The binder covered a patch of β-strands on a flagellar protein from Insulibacter thermoxylanivorax, where exposed aromatic and aliphatic side chains lay among charged ones. It was a helical minibinder of 68 residues. All structures and changes in binding described here were computed rather than measured in the lab.

Target sequence: MIGSLLPAIGQMITLQVISADEREASLTFKSRLADEDEQSLWIEAPFDNQGQLKQLYKGNALSISYVTSGVKFYFSTHVTAERKENGIILFAIEKPAQDDITKVQRRAFLRVKAQLEVAATLAGNRRLLAVTEDISGGGLSMIADRDIGLRAGDPLECWVLLPFRNGKIEHIPLKGTVVRSENRDQGPFITIKYTQISEADRQKIVQYCFDRQLELRKT

Starting binder: SVMAQLLALIEEASRLVREGRFDEYEAVRDRFHEVVEENYNPKTRKDIREALGMMLDVHIAYEAAKAQ

In silico complex, binder last:
Amino acid sequence: MIGSLLPAIGQMITLQVISADEREASLTFKSRLADEDEQSLWIEAPFDNQGQLKQLYKGNALSISYVTSGVKFYFSTHVTAERKENGIILFAIEKPAQDDITKVQRRAFLRVKAQLEVAATLAGNRRLLAVTEDISGGGLSMIADRDIGLRAGDPLECWVLLPFRNGKIEHIPLKGTVVRSENRDQGPFITIKYTQISEADRQKIVQYCFDRQLELRKT
Amino acid sequence: SVMAQLLALIEEASRLVREGRFDEYEAVRDRFHEVVEENYNPKTRKDIREALGMMLDVHIAYEAAKAQ
């Protein structure tokens, strides 16, 4: 039996009011799923980033999103009822059909063009030097200085030289798996996905990618 | 010179690996990385790439020796 795609009781959700008023439609609120019955999900009064409660009204159309196990889900619904219980306000929203729930199965990392130095070894046997063509928090592509016979699935241990905060260079150690290798005029073109990288180091790469994107937009 | 300093660290790292002094190798490798980080720029890029390759060769030897 395939599990439900609905949010779990107690789960935080994000919502927006679907409205022709662009100011209202642009605001986001957080809430928590408090209860579920046969036809409805019951949510707490939504709040904004300053903690101010949002009053909802029967008939309000809502866009709901939430994350379960790294997957983001969306559905549209509307407010069907309000109830007050022990001083706590809850709103009912119509439970969506499973087929009406949209999911994104992958987290996308921002990918930027950048020329960064990579020093890498294949299974502790042979080495290569490369320069990236692009980089993200989940992988990179690079042009290597020599062909060492890399194939899809090969493990690489890498030291990436990353400009971090104020442009200071840092070594980022990581392990990856070759996704693709092909010959180009400038040398072997290699794409890897990261298989082992600390979260602190991943965040450095992600921050670099964000800063790099802003830098490129200023030209 | 920066390259002279890097070469000295590579030579010391290689010796420590041959002698099985792995904790001391790791410290010298970290120092090598610091020197690279402090001195990497477009003018030094070519020399530092060469030094990185040499240090990778030592690191390969270290991994092989440590696995025994």
């Amino acid at each position: 039996m395939i599990g439900s795609l609905l949010p779990a009781i107690g789960q935080m959700i994000t919502l927006q009011v679907i409205s022709a008023d662009e100011r209202e439609a642009s605001l986001t609120f957080k809430s928590r799923l408090a209860d579920e019955d046969e036809q409805s999900l019951w949510i707490e009064a939504p709040f904004d980033n300053q903690g101010q409660l949002k009053q909802l009204y029967k008939g309000n159309a809502l866009s709901i999103s939430y994350v379960t196990s790294g997957v983001k889900f969306y559905f549209s619904t509307h407010v069907t009822a309000e109830r007050k219980e022990n001083g706590i306000i809850l709103f009912a929203i119509e439970k969506p059909a499973q087929d009406d729930i949209t999911k994104v199965q992958r987290r996308a990392f921002l990918r930027v063009k950048a020329q960064l130095e990579v020093a890498a070894t294949l299974a502790g046997n042979r080495r290569l030097l490369a320069v990236t063509e692009d980089i993200s928090g989940g992988g990179l592509s690079m042009i290597a200085d020599r062909d060492i016979g890399l194939r899809a699935g090969d493990p690489l241990e890498c030291w990436v030289l990353l400009p971090f905060r104020n442009g200071k260079i840092e070594h980022i150690p990581l392990k990856g798996t070759v996704v693709r290798s092909e010959n180009r005029d400038q040398g072997p073109f290699i794409t890897i996905k990261y298989t082992q990288i600390s979260e602190a180091d991943r965040q450095k790469i992600v921050q670099y990618c964000f800063d790099r994107q802003l830098e490129l937009r200023k030209t | 010179s920066v390259m002279a300093q890097l070469l000295a660290l590579i030579e010391e790292a290689s010796r420590l690996v041959r002698e099985g002094r792995f904790d001391e190798y790791e410290a010298v490798r970290d120092r090598f990385h610091e020197v690279v980080e402090e001195n990497y720029n477009p003018k030094t890029r070519k020399d530092i790439r060469e030094a990185l390759g040499m240090m990778l060769d030592v690191h390969i030897a270290y991994e092989a020796a440590k696995a025994q």

In the starting design, binder helix 2 lay against the target's Trp159, Leu161, Ile169 and His171. Helix 3 also covered Trp159, along with Ala119 and Thr121, and formed salt bridges to the target's Glu117 and Arg127. Below, residues numbered up to 68 belong to the binder and higher numbers to the target. Each variant was built on and compared with the baseline, the best design up to that point.

## Variant 1: R45Y + H59F

R45Y + H59F was predicted to be strongly deleterious. In helix 3, Arg45 had formed a salt bridge with Glu117, while His59 had hydrogen-bonded to Glu157 and rested on Trp159. Tyrosine lacks the charge for the salt bridge and phenylalanine cannot make that hydrogen bond, so either loss could have mattered. The variant could not be placed reliably on the target.

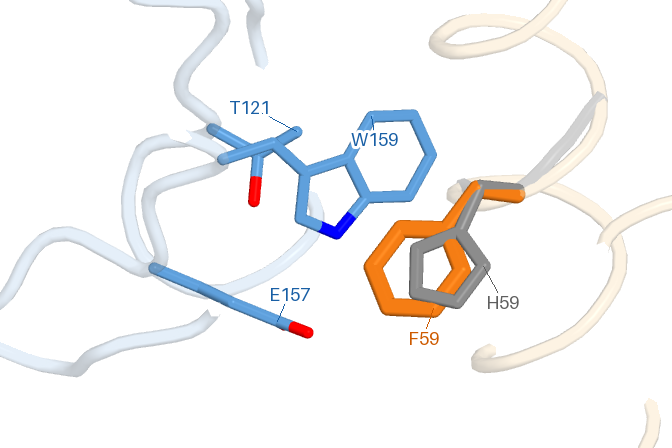
H59F near target Thr121, Glu157 and Trp159, with the variant laid onto the earlier pose (old side chain gray, new one orange, target residues blue). Throughout, dashed lines are the polar contacts of just the one model drawn; the text counts only contacts that most of the models share.

## Variant 2: H33M + D57E

H33M + D57E was computed to be favorable and became the baseline. Met33 in helix 2 lay against Trp159 and His171, as the histidine had. Glu57 in helix 3 kept the salt bridge to Arg127, although the backbone of Gly53 lost its hydrogen bond to that arginine. Longer, more flexible side chains may have fitted the same partners more comfortably, but the similar contacts did not show which mutation helped.

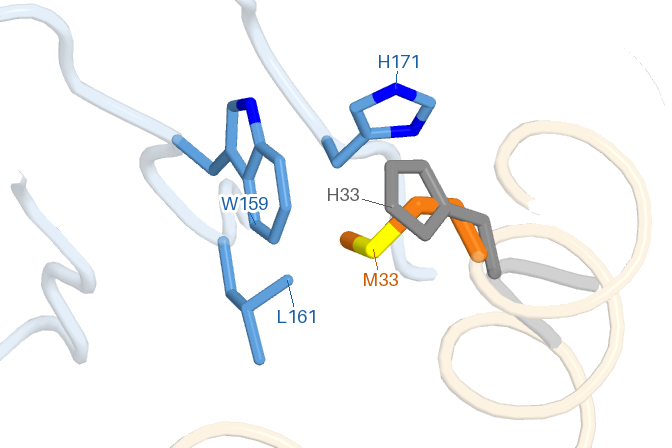
H33M beside target Trp159, Leu161 and His171.

## Variant 3: L56A + I60E

The pair L56A + I60E was predicted to be highly deleterious, leaving the binding mode uncertain. Leu56 had covered Ala119, Ala120, Thr121, Arg127 and Trp159, and Ile60, a turn further along helix 3, had met Thr121 and the stretch from Gly124 to Arg127. Shrinking one and charging the other probably removed much of the nonpolar packing in this part of the interface.

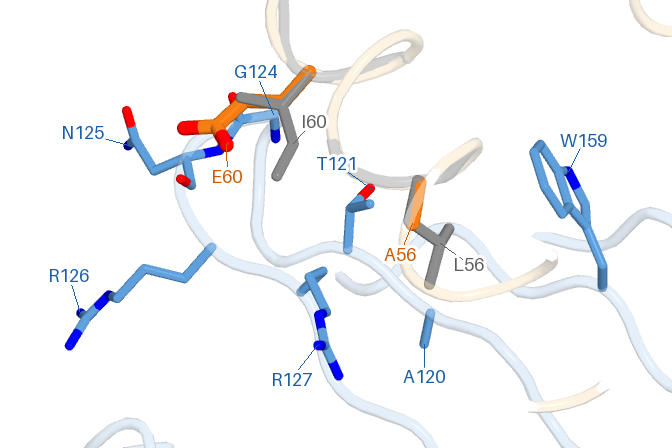
L56A + I60E laid onto the earlier pose, with target Ala120, Thr121, Gly124 to Arg127 and Trp159.

## Variant 4: E37R + I60Q

E37R + I60Q was computed to be very unfavorable. Glu37 in helix 2 had hydrogen-bonded to the side chain and backbone of His171, whereas Arg37 only touched Ile169. Gln60 stayed on Thr121 and found a hydrogen bond to Glu157, but left the Gly124 to Arg127 stretch. Val36 also came away from Leu161. The new hydrogen bond apparently did not offset these losses.

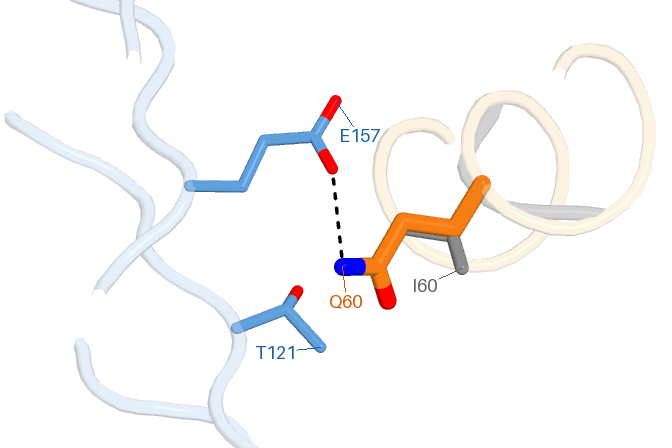
I60Q with target Thr121 and Glu157, the old binder laid onto the new pose.

## Variant 5: L52M

On its own, L52M was predicted to be deleterious. Leu52 in helix 3 had only grazed Leu129, Trp159 and Leu161. Methionine made fuller contact with Ala119, Trp159 and Leu161, and Glu37 reached Lys168. The added contacts did not explain the decline, though branched leucine may have matched the space better than a flexible, unbranched chain.

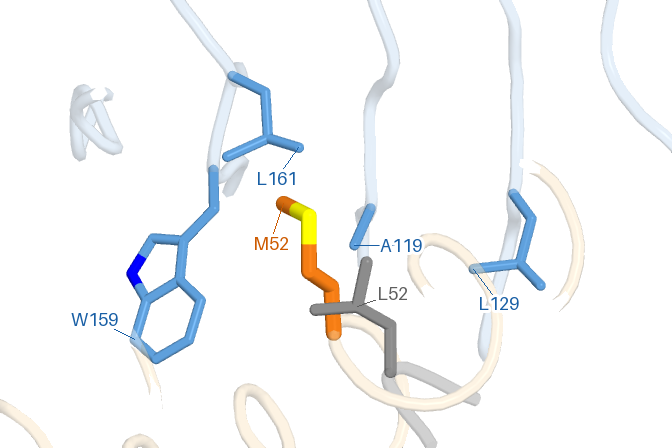
L52M among target Ala119, Leu129, Trp159 and Leu161.

## Variant 6: S14T + M33K

S14T + M33K was predicted to be beneficial, and both mutations were carried forward. Position 14 in helix 1 had no lasting target contact before or after. Lys33 gave up methionine's contact with Trp159 but stayed on His171. Nearby, Val36 gained His171, and Glu37 met Lys168 and hydrogen-bonded to the Ile169 backbone, while Leu56 lost Thr121. Helix 2 may have seated better, although neither mutation was tested alone.

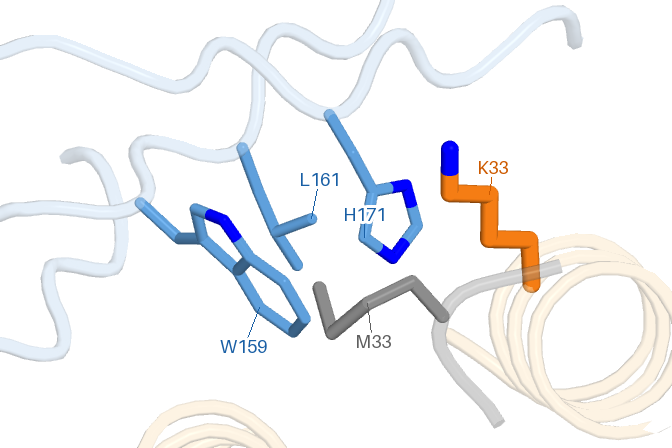
M33K near target Trp159, Leu161 and His171.

## Variant 7: L52K

The single mutation L52K was computed to be strongly unfavorable, and no dependable complex emerged. Leu52 had rested on Leu161 in the nonpolar middle of the site. Lysine there would probably have buried a charge among hydrophobic groups, which would explain why it fared worse than methionine had.

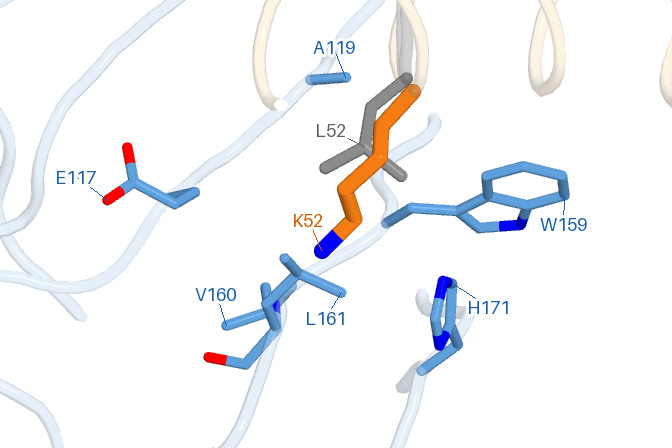
L52K laid onto the earlier pose, with target Glu117, Ala119, Trp159, Val160, Leu161 and His171.

## Variant 8: R45A + E57Y

Together, R45A + E57Y were predicted to be deleterious. Arg45 had paired with Glu117 and hydrogen-bonded to the Gln115 backbone, but alanine hardly reached Glu117. Tyr57 lay against Asn125 in place of forming a salt bridge with Arg127. Leu56 gained contact with Cys158, which seemed poor compensation for losing charge pairs at both ends of helix 3's contact face.

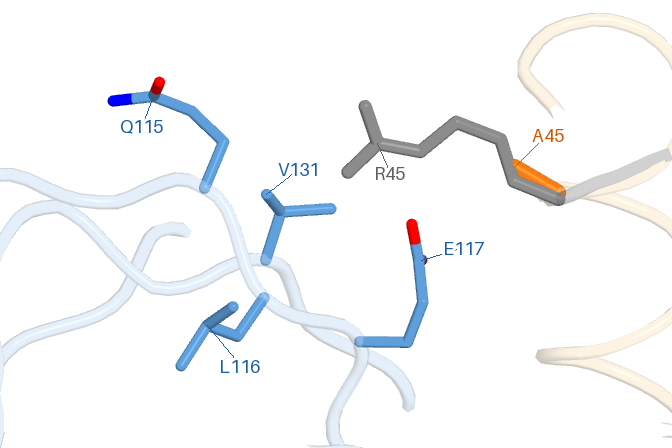
R45A with target Gln115, Leu116, Glu117 and Val131.

## Variant 9: K33Y + R49Q

K33Y + R49Q was computed to be highly unfavorable. Lys33 had leaned on His171, and Arg49 in helix 3 had lain along Leu129 while forming a salt bridge with Glu117. Neutral glutamine could not keep that charge pair, and a tyrosine ring might have crowded His171. The modelled placement was too uncertain to distinguish these possibilities.

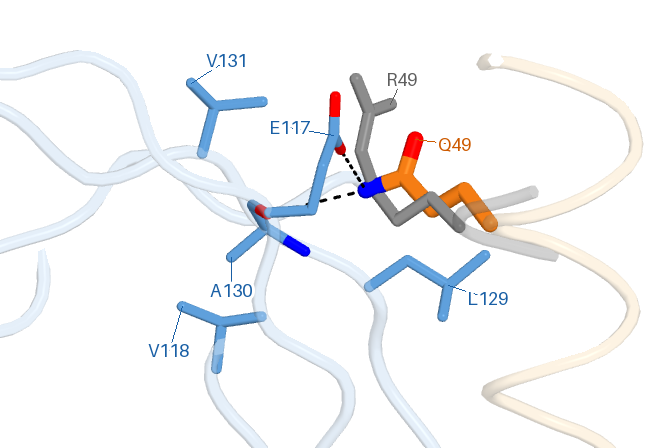
R49Q near target Glu117, Val118, Leu129, Ala130 and Val131.

## Variant 10: E37G + R49P

A strongly deleterious effect was predicted for E37G + R49P. Gly37 merely brushed Ile169, losing glutamate's backbone hydrogen bond there and its contact with Lys168. Pro49 touched Glu117 but had no salt bridge and missed Leu129. Arg45 also lost its bond to Gln115, and Glu50 left Leu129. Glycine and proline both tend to destabilize helices, which may have added to the cost.

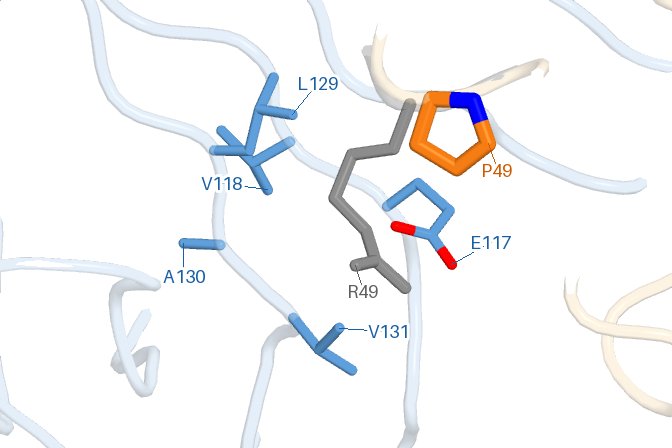
R49P near target Glu117, Val118, Leu129, Ala130 and Val131.

## Variant 11: R45Q + E50D

Though chemically modest, R45Q + E50D was computed to be very unfavorable. Gln45 hydrogen-bonded to Glu117, but the salt bridge and the bond to the Gln115 backbone disappeared. Glu50 in helix 3 had lain on Leu129, which the shorter aspartate scarcely reached. Glu37 lost its bond to Ile169, while Leu56 gained Thr121 and Cys158. Both charge and reach appeared to matter along this edge.

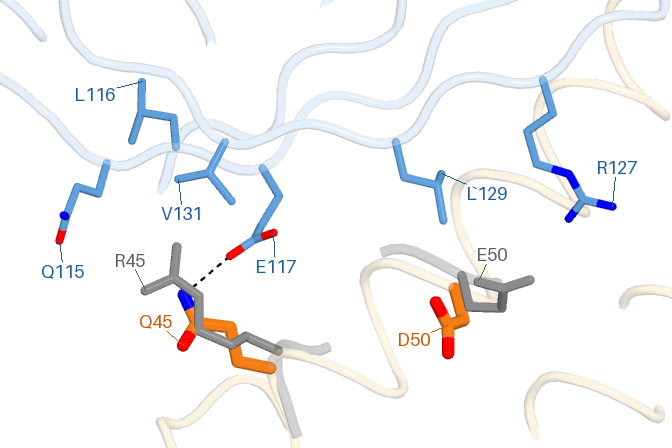
R45Q + E50D with target Gln115, Leu116, Glu117, Arg127, Leu129 and Val131.

## Variant 12: F32Y

F32Y was predicted to be beneficial and joined the baseline. Phe32 in helix 2 had made no persistent target contact, whereas tyrosine lay against His171 and hydrogen-bonded to it. Leu52 also gained contact with Glu117 and Val118. The added hydroxyl probably let the ring reach a polar partner without changing its basic shape.

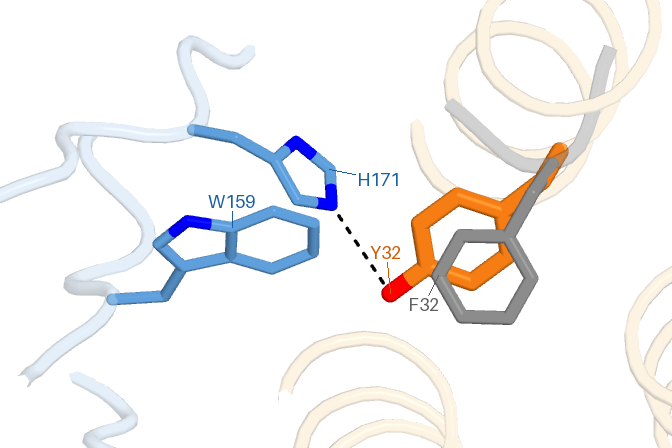
F32Y beside target Trp159 and His171.

## Variant 13: E37Q

The effect of E37Q was predicted to be neutral, so Glu37 was retained. Glutamine kept the contacts with Lys168 and Ile169 and the hydrogen bond to the Ile169 backbone, and added a bond to the Gly167 backbone. This suggested that position 37 depended more on length and hydrogen bonding than on negative charge.

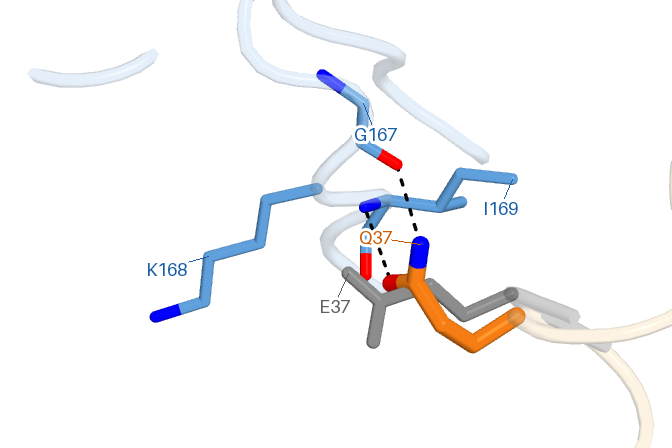
E37Q with target Gly167, Lys168 and Ile169.

## Variant 14: Y32I + K33T

Y32I + K33T was computed to be strongly unfavorable. Ile32 lost tyrosine's hydrogen bond and packing at His171, although Thr33 still touched that residue as lysine had. Glu37 came away from Lys168, and Leu52 from Glu117 and Val118. Much of what F32Y had added was thus undone, and adjacent β-branched residues may also have strained helix 2.

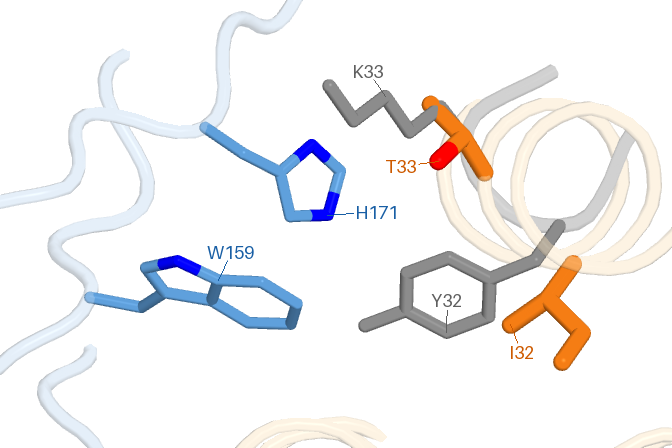
Y32I + K33T near target Trp159 and His171.

## Variant 15: Y40F + G53Y

The prediction for Y40F + G53Y was strongly deleterious. In the loop before helix 3, Phe40 still lay on Glu117 and Ile169 but lacked tyrosine's hydrogen bond to Glu117. Tyr53 pressed against Ala119, Arg127 and Leu129, which glycine had only skimmed. Leu56 gained Glu157, but the Tyr32–His171 hydrogen bond, the Glu57–Arg127 salt bridge and the Leu52–Glu117 contact were lost. The bulky ring may have displaced helix 3, though the missing hydroxyl could also have contributed.

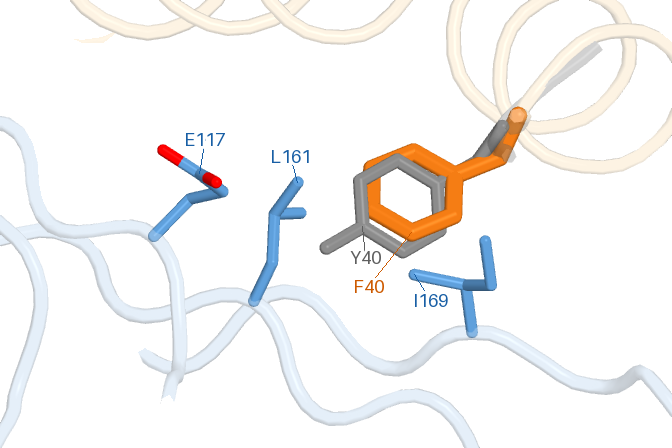
Y40F with target Glu117, Leu161 and Ile169.

## Variant 16: Y32H + E50L

Y32H + E50L was computed to be unfavorable. The shorter His32 did not keep tyrosine's hold on His171. Leu50 stayed on Leu129 but could not form the salt bridge that Glu50 made with Arg127 in this baseline. Glu37 shifted from Lys168 to hydrogen-bond with His171, and Leu56 gained Thr121, while Arg45 lost Gln115 and Leu52 lost Glu117. The rearrangement seemingly fell short of replacing the lost polar interactions.

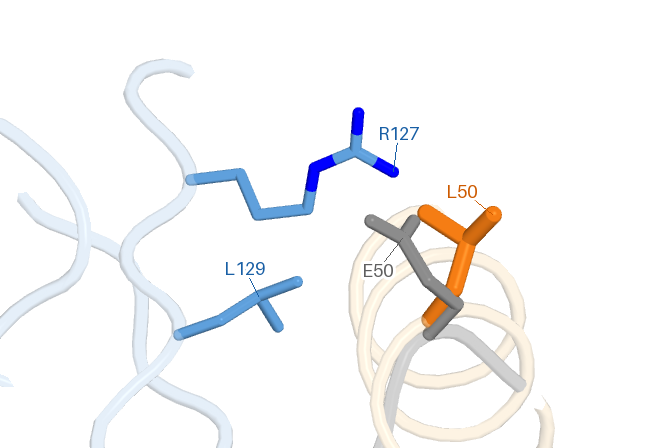
E50L beside target Arg127 and Leu129.

## Variant 17: V36W + L52Y

V36W + L52Y was predicted to be highly deleterious and gave no trustworthy docked arrangement. Val36 had fitted against Leu161 and His171, and Leu52 had been surrounded by Glu117, Val118, Ala119, Trp159 and Leu161. With both already in close contact around Leu161, there was probably too little room for the large aromatic rings.

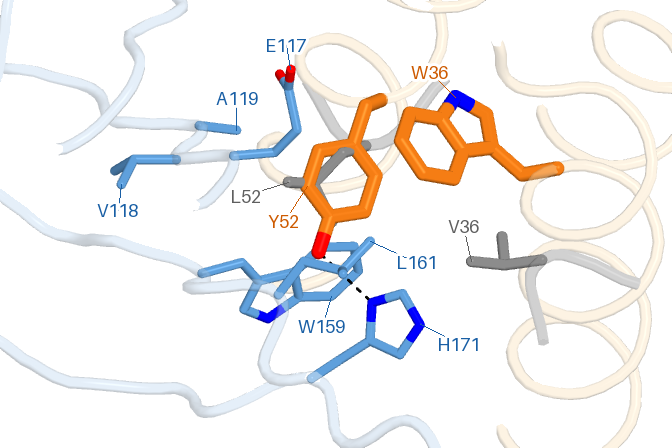
V36W + L52Y with target Glu117, Val118, Ala119, Trp159, Leu161 and His171.

## Variant 18: R45L + M55E

R45L + M55E was computed to be very unfavorable. Leu45 touched Glu117 but offered neither arginine's salt bridge nor its bond to the Gln115 backbone. Tyr40 also left Glu117 and contacted Pro163. In helix 3, Glu55 lay on Trp159 as methionine had, placing a carboxylate near an aromatic surface. Both the disruption around Glu117 and this mismatch plausibly contributed.

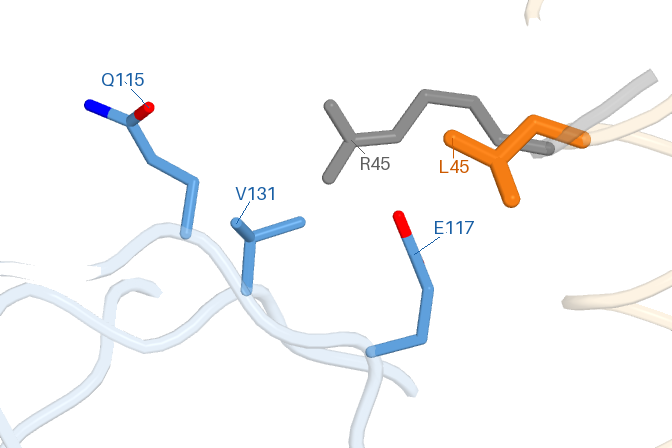
R45L near target Gln115, Glu117 and Val131.

## Final design

The best design was variant 12, which differed from the start by S14T + F32Y + H33K + D57E. Its predicted binding was far better than that of the starting design, and its interface was modelled with confidence.

Final binder: SVMAQLLALIEEATRLVREGRFDEYEAVRDRYKEVVEENYNPKTRKDIREALGMMLEVHIAYEAAKAQ

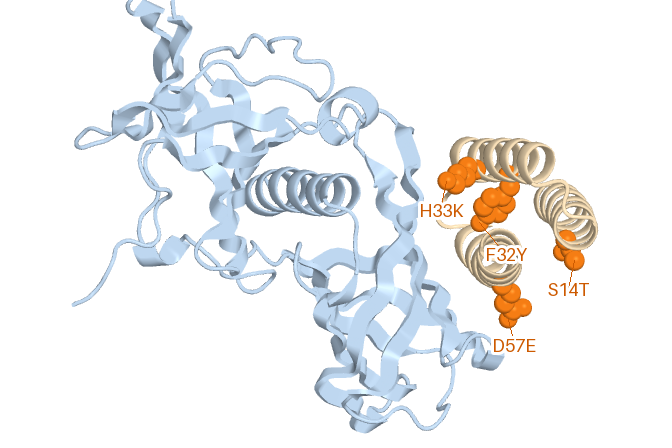
The whole final complex, with the target pale blue, the binder pale orange and side chains that differ from the start as orange spheres.

## What the predictions favored

At the center, the predictions favored moderately sized nonpolar side chains. Val36, Leu52, Met55, Leu56 and Ile60 together covered the target's Ala119, Thr121, Trp159 and Leu161, with His59 also on Trp159. The clearest case was position 52, where leucine outperformed both methionine and lysine.

Around that center, they favored long, complementary polar groups. Arg45, Arg49 and the Tyr40 hydroxyl converged on the target's Glu117, while Glu50 and Glu57 paired with Arg127. In helix 2, tyrosine at position 32 hydrogen-bonded to His171, with Lys33 alongside. Glutamate and glutamine served about equally well at position 37, reaching the Ile169 backbone.

The predictions disfavored variants that removed either arginine facing Glu117, replaced Tyr32, put charge into the nonpolar center, shrank Leu56, added large rings at positions 36, 52 or 53, or introduced glycine and proline into the contact helices. Most of these changes came in pairs, so their individual costs remained uncertain. Extra contacts alone did not reliably improve predicted binding.